Design review of a minibinder against septicolysin

Target, septicolysin from Candida (possibly a single domain): MKLASALKLRSNLDKQLSELIRTITSGLVVQEGMTKPNPDENYSKYIAKLAELEKLIVNINYTNIQTIVHFKDRDVSISELILLKKEITEIVNIVDSILRESEESKIDDVNDIKMVSVVDRDKYQERLEAAKEEKLAIEMILEEANWGFDLRGY

Starting binder, 90 residues: GPHRERILPLLKELIEAFEGGASYEDLVERAKELVAVADEKDTEKSKRLSNYFRILLDNFEDVAKKPESAEAARPRLARAMAYILRAVQQ

The two are predicted to dock like this:
């Protein structure tokens, strides 16, 4: 299967495990005379799905470490590119916060003491756009890689 | 295939609207339509296209929220749309 399909399957297995937990825990005490859930069957289904999920996670992690893609004149693993995306996202967030907290509406005089911004807003706007451009480039490469490579077994 | 034949014209119309200076609110609505059409099928190809269109939608929504950034954002949005168009045509 494609790596992207494996990632979707992981998400679906997580959802199914959560649904099984709710089914198991909500059906343990029932009205007398009502049809009983079978907790042993649901427990067995849960254990089988949990084992399937764990094996899938190992294979996804193995594939992400072993698969090399090209980014900005260097070769990196999918795992490294995911971490670079996380880093650039945090840079976007902090630069956006600096710009938001230095808006003219945040600058109020305090008891006739003039308040001023210490932020060069043009510089930080340029930083924000550069970070968003890098984030978008990483997202496109990751999506291409997720559909371009097959899941590998450990 | 037939599903790609629906998506490709809508994507080209979005690109033409962008190049013609359409509002980012209009571009958001056009991107939502592309996501909805891609989501009609549960194939690997349709899911790939939906993810590309969601990335584009998020970027249009970001610019719509901060109109002062619109001019600065145009080069990265143009590159993203060119990339996605190439992906759809394959």

The site was a largely helical, acidic surface of the target, with Leu136, Met140 and Trp147 exposed among glutamates and Lys132 near one end. The binder met it mainly through helices 3 and 4. All structures and outcomes here came from computation, and remain plausible predictions that no experiment has checked.

Each variant was built on the best design so far, the incumbent, and compared with it. Mutations always refer to the binder.

Variant 1. The mutations were p.Tyr52Leu in helix 3 and p.Ser69Arg in helix 4. Tyr52 had rested on target Met140 and Glu143, while Ser69 only grazed Gln125. Predicted binding improved, and both were kept. Leu52 retained Glu143, and Arg69 formed a salt bridge with target Asp96 and lay against Leu128, despite the nearby positive Lys132. The added charge pair may have helped, but neither mutation was tested alone.

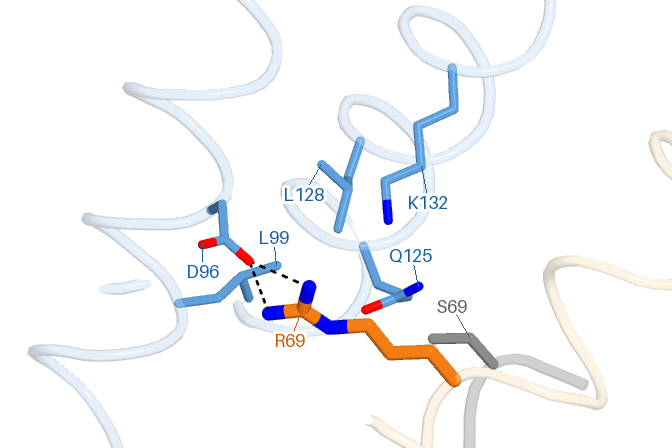
The p.Ser69Arg site, with the old side chain in gray, the new in orange, and target Asp96, Leu99, Gln125, Leu128 and Lys132 in blue. Here and below, any dashes link polar atoms that lie close in one sampled model; the text counts only contacts that most of the models share.

Variant 2. In helix 4, p.Arg76Tyr replaced an arginine that lay across target Glu129, Lys132, Glu133 and Leu136, pairing with Glu129. Predicted binding was essentially unchanged, so the incumbent stayed. Tyr76 hydrogen-bonded to Glu129 and still covered Glu133 and Leu136, while binder Arg69 switched its salt bridge from Asp96 to Glu129. A large polar side chain could apparently stand in for arginine here.

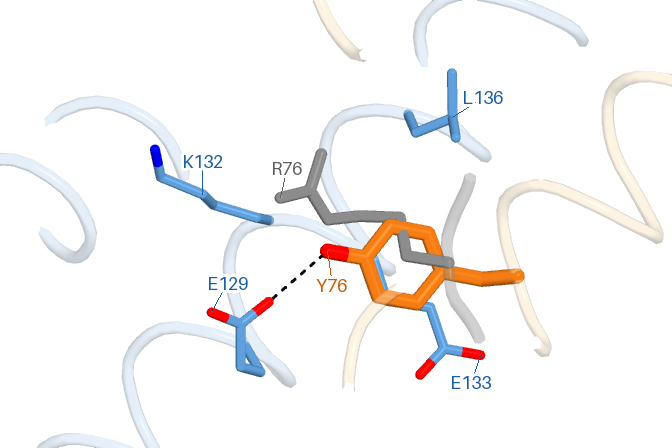
The p.Arg76Tyr site with target Glu129, Lys132, Glu133 and Leu136.

Variant 3. This combined p.Leu52Glu, at a residue touching target Glu143, with p.Ala72Gly, at a helix 4 residue that skimmed Glu129. It ranked far lower, and no reliable complex was predicted. A carboxylate facing Glu143 could be repelled, and glycine could loosen the helix, but the two effects could not be separated.

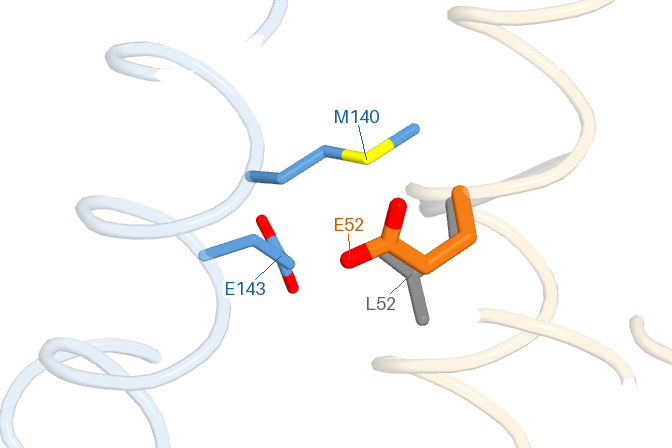
The p.Leu52Glu mutation laid onto the earlier design's pose, with target Met140 and Glu143.

Variant 4. The single mutation p.Ile55Ala shortened a helix 3 side chain that sat against target Glu139. Predicted affinity fell sharply, and the binder's placement became uncertain. Alanine suits helices, so the likelier cause was the loss of nonpolar bulk in the middle of the interface.

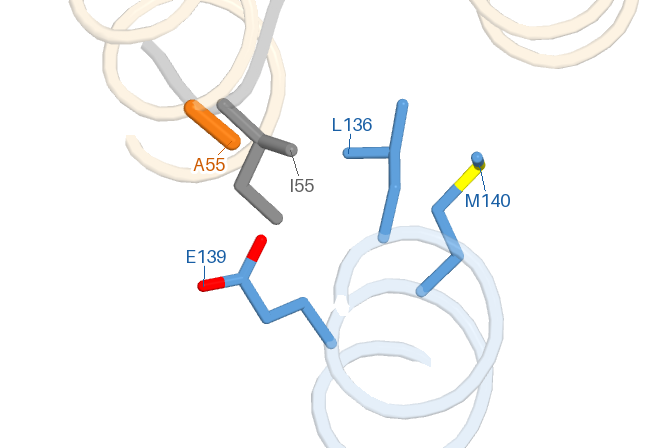
The p.Ile55Ala site with target Leu136, Glu139 and Met140.

Variant 5. With p.Arg48Lys, one positive residue replaced another in helix 3, where Arg48 had leaned on target Trp147. The variant ranked higher and became the incumbent. Lys48 leaned on the same ring, so the contacts did not explain the gain.

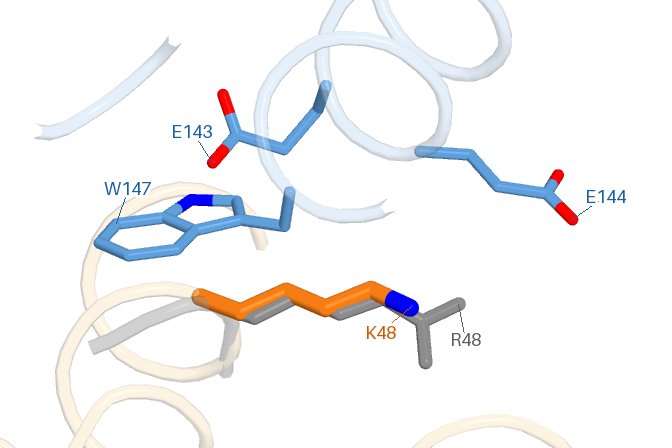
The p.Arg48Lys site with target Glu143, Glu144 and Trp147.

Variant 6. Here p.Ile55Leu was paired with p.Ala87Lys. Ile55 had touched target Glu139, and Ala87, in helix 4, had no consistent partner. The pair was predicted to bind better, and both were carried forward. Leu55 reached Met140 as well as Glu139, and Lys87 made a salt bridge with Glu144. Binder Leu52 also gained contact with Met140, while Ile84 lost it. Better nonpolar packing, the new charge pair or both could have been responsible.

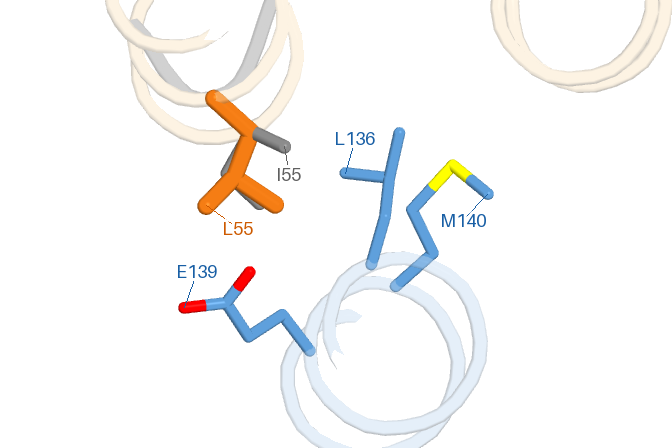
The p.Ile55Leu site with target Leu136, Glu139 and Met140.

Variant 7. The mutation p.Leu52Lys put a charge where leucine had covered target Met140 and Glu143. Predicted binding was reduced, and leucine stayed. Lys52 kept Met140 and paired with Glu144, but left Glu143. Binder Asn59 and Arg76 both came away from Leu136. The salt bridge, to a glutamate already paired with binder Lys48 and Lys87, probably did not repay the disturbed packing.

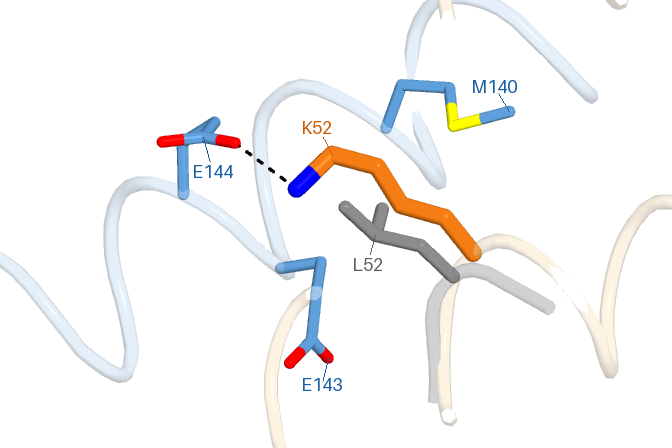
The p.Leu52Lys site with target Met140, Glu143 and Glu144.

Variant 8. This brought together p.Asp62Trp in helix 3 and p.Arg76Lys. Asp62 had formed a salt bridge with target Lys132, and Arg76 had spanned Glu129, Lys132, Glu133 and Leu136. The design was predicted to bind far worse, with no dependable docking. Tryptophan could not supply the charge pair, and lysine lacks arginine's broad, flat tip. Either might have mattered.

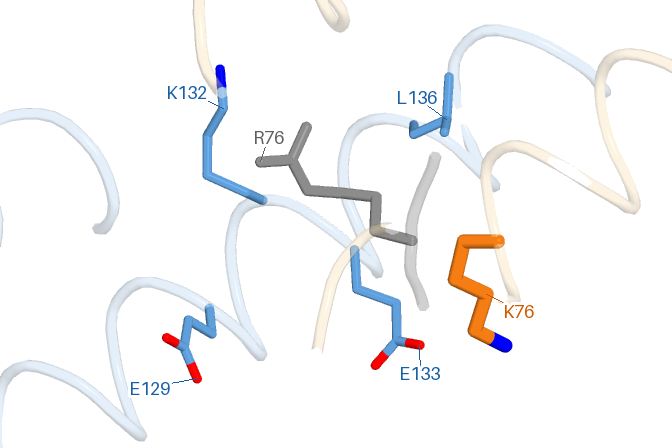
The p.Arg76Lys site with target Glu129, Lys132, Glu133 and Leu136.

Variant 9. Two side chains were trimmed by p.Lys48Ala and p.Tyr83Ala. Lys48 had contacted target Trp147 and paired with Glu144, while Tyr83, in helix 4, had lain on Met140. The variant ranked lower and was set aside. Ala48 still touched Trp147 but lost Glu144, Ala83 scarcely reached Met140, and binder Asn59 and Arg76 left Leu136. Thinner cover of the nonpolar patch and the missing salt bridge were both plausible costs.

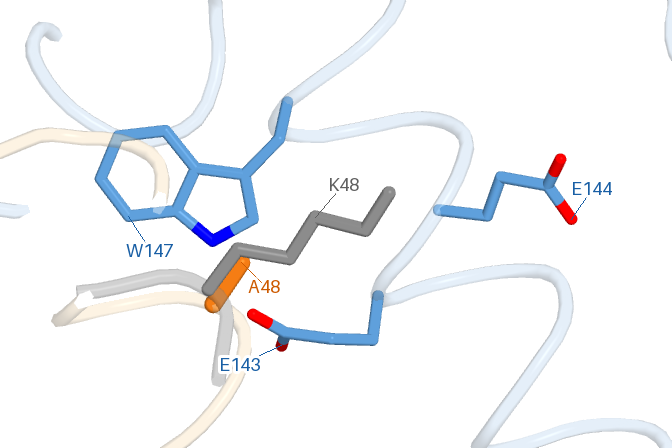
The p.Lys48Ala site with target Glu143, Glu144 and Trp147.

Variant 10. The mutations p.Arg76Asn and p.Arg79His replaced the helix 4 arginines that paired with target Glu129 and Glu133, respectively. Predicted affinity fell steeply, leaving no trustworthy arrangement to inspect. Both replacements were shorter and largely uncharged, so together they probably gave up the salt bridges and Arg76's reach to Leu136.

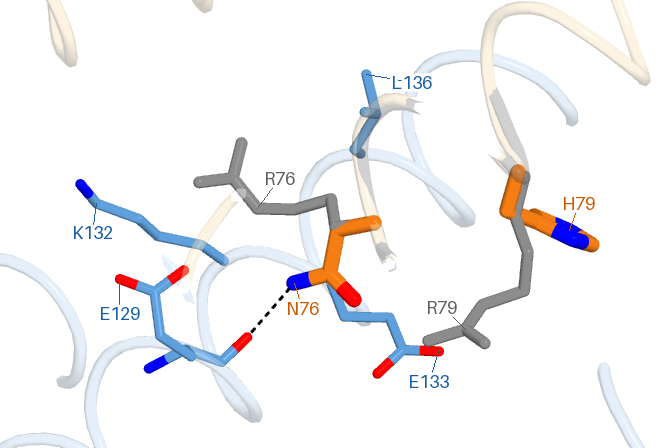
The p.Arg76Asn and p.Arg79His sites with target Glu129, Lys132, Glu133 and Leu136.

Variant 11. This exchanged basic residues through p.Lys48Arg and p.Arg76Lys. Lys48 had engaged target Glu144 and Trp147, and Arg76 the stretch from Glu129 to Leu136. It ranked much lower, without a well-defined binding mode. Net charge was the same, which pointed to side-chain shape. Arg48 had been present in earlier designs that docked, making Lys76 the stronger suspect, though reversing variant 5 may also have contributed.

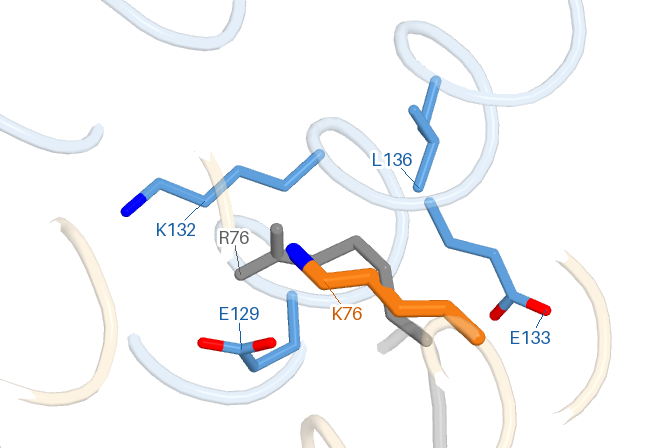
The p.Arg76Lys site with target Glu129, Lys132, Glu133 and Leu136.

Variant 12. The mutation p.Ala72Met lengthened a residue that only brushed target Glu129. Predicted binding stayed about level, and the incumbent was retained. Met72 reached Gln125, Glu126 and Glu129, but a nonpolar side chain presumably gained little from this polar edge.

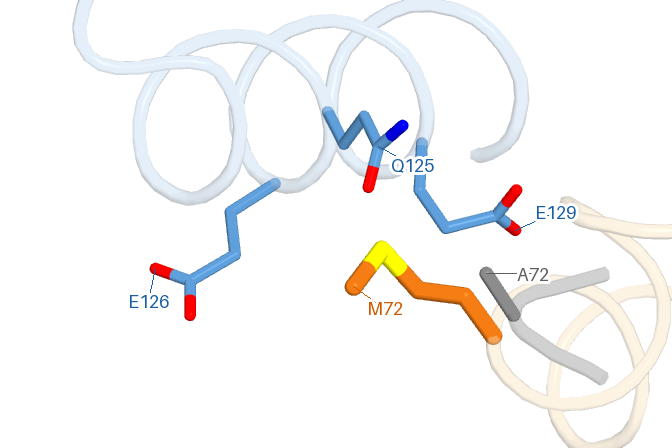
The p.Ala72Met site with target Gln125, Glu126 and Glu129.

Variant 13. Next door, p.Ala73Phe placed a ring where alanine had also made only marginal contact with target Glu129. Predicted binding was greatly reduced. Phe73 pressed against Glu129, and binder Arg69 moved from Asp96 and Leu128 to Asp122 and Gln125. The ring may have crowded this end of the interface. Losing Asp96 seemed insufficient as an explanation, since variant 2 had tolerated that.

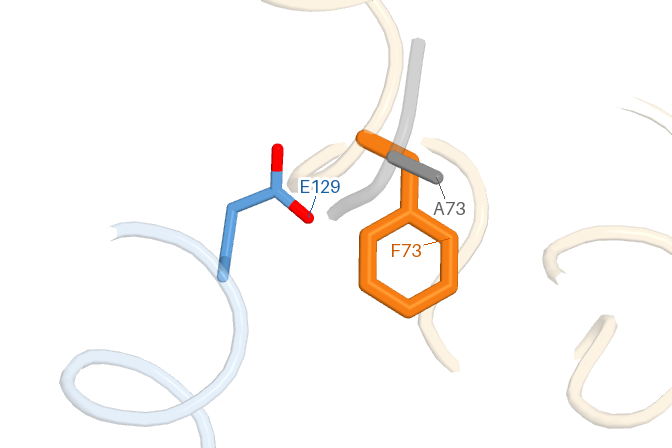
The p.Ala73Phe site with target Glu129.

Variant 14. Here p.Lys48Ala accompanied p.Leu52Gln. Lys48 had met target Glu144 and Trp147, and Leu52 had met Met140 and Glu143. The variant ranked about the same and was not adopted. Ala48 kept Trp147, Gln52 lay on Met140 and hydrogen-bonded to its backbone, and binder Leu56 and Ile84 also contacted Met140. Either the Lys48 salt bridge was dispensable or these gains offset its loss. This cast suspicion on p.Tyr83Ala in variant 9, without proving it responsible.

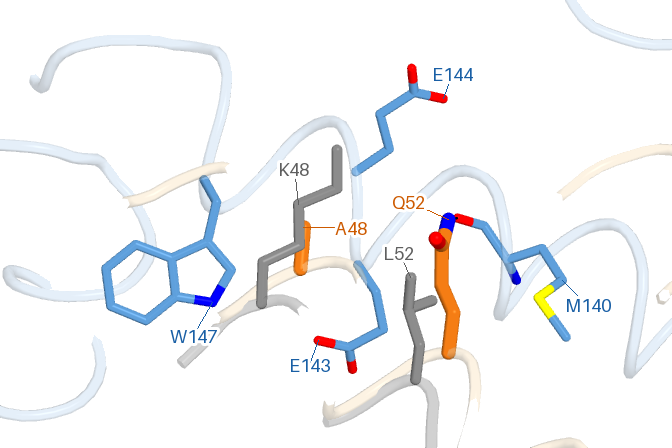
The p.Lys48Ala and p.Leu52Gln sites with target Met140, Glu143, Glu144 and Trp147.

Variant 15. The mutations were p.Lys47Ile, at a helix 3 residue resting on target Trp147, and p.Arg79Asn, at the partner of Glu133. Predicted affinity held roughly steady, and neither was kept. Ile47 preserved the ring contact, whereas Asn79 hardly reached Glu133. The Arg79 salt bridge therefore looked expendable, unless isoleucine compensated, suggesting that position 76 had mattered more in variant 10.

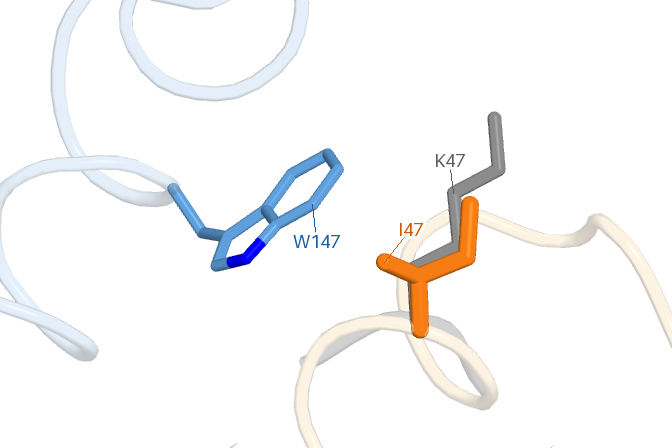
The p.Lys47Ile site with target Trp147.

Variant 16. This joined p.Arg69Glu to p.Arg76Lys. Arg69 had paired with target Asp96 and touched Leu128, while Arg76 had paired with Glu129 and reached Leu136. The combination was predicted to bind much worse. Glu69 formed a salt bridge with Lys132 but sat near the like charges of Asp96 and Glu129, even as binder Lys66 took up Asp96. Lys76 touched Lys132 and Glu133 but lost Glu129 and Leu136. Repulsion and reduced coverage probably both contributed.

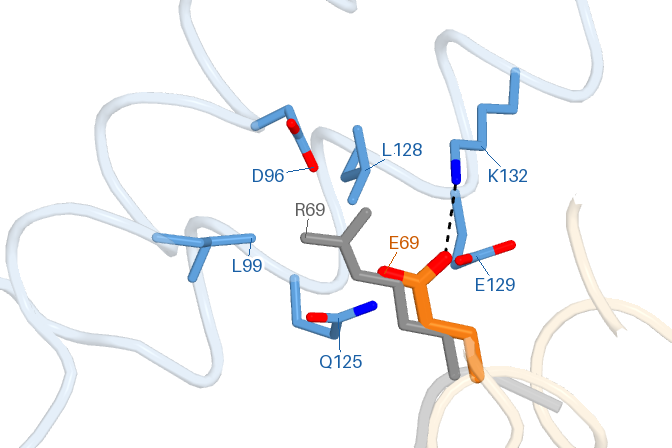
The p.Arg69Glu site with target Asp96, Leu99, Gln125, Leu128, Glu129 and Lys132.

The best design overall was variant 6, carrying p.Arg48Lys, p.Tyr52Leu, p.Ile55Leu, p.Ser69Arg and p.Ala87Lys. It ranked far higher than the starting binder, and its interface was predicted with confidence.

Final sequence: GPHRERILPLLKELIEAFEGGASYEDLVERAKELVAVADEKDTEKSKKLSNLFRLLLDNFEDVAKKPERAEAARPRLARAMAYILRKVQQ

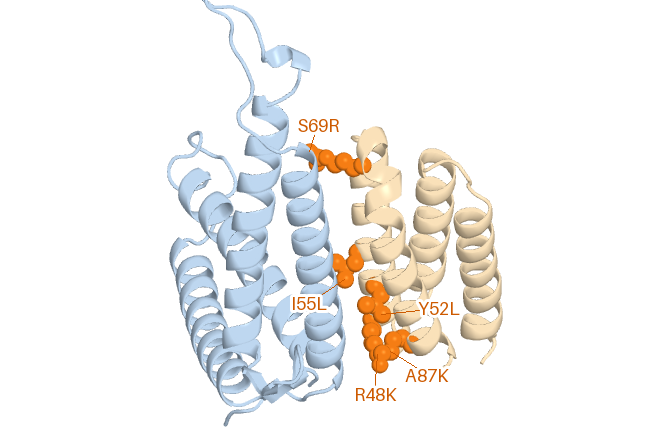
The final complex, with the target in pale blue, the binder in pale orange and the side chains that differ from the start as orange spheres.

Against this target, the predictions favored a nonpolar center bordered by mostly positive side chains. Binder Leu52, Leu55, Ala80 and Tyr83 covered target Met140, and position 55 appeared to need a sizeable hydrophobic residue. Position 52 suited leucine and accepted glutamine in one combination. Position 76 favored a large side chain with a flat, polar end, arginine or tyrosine, able to reach both Glu129 and Leu136.

Around that center, the preferred design paired binder Arg69 with target Asp96, Asp62 with Lys132, and Lys48 and Lys87 with Glu144, while Asn51 hydrogen-bonded to Glu143. Lysine was favored over arginine at 48, although positions 47, 48 and 79 each tolerated an uncharged residue in a paired change.

The clearest things to avoid were alanine at 55, lysine at 52 and phenylalanine at 73. Lysine or asparagine at 76, glutamate at 52 or 69, glycine at 72, tryptophan at 62 and alanine at 83 appeared only in lower-ranked pairs, so they warranted caution without individual blame. Extra contacts and salt bridges did not by themselves improve predicted binding.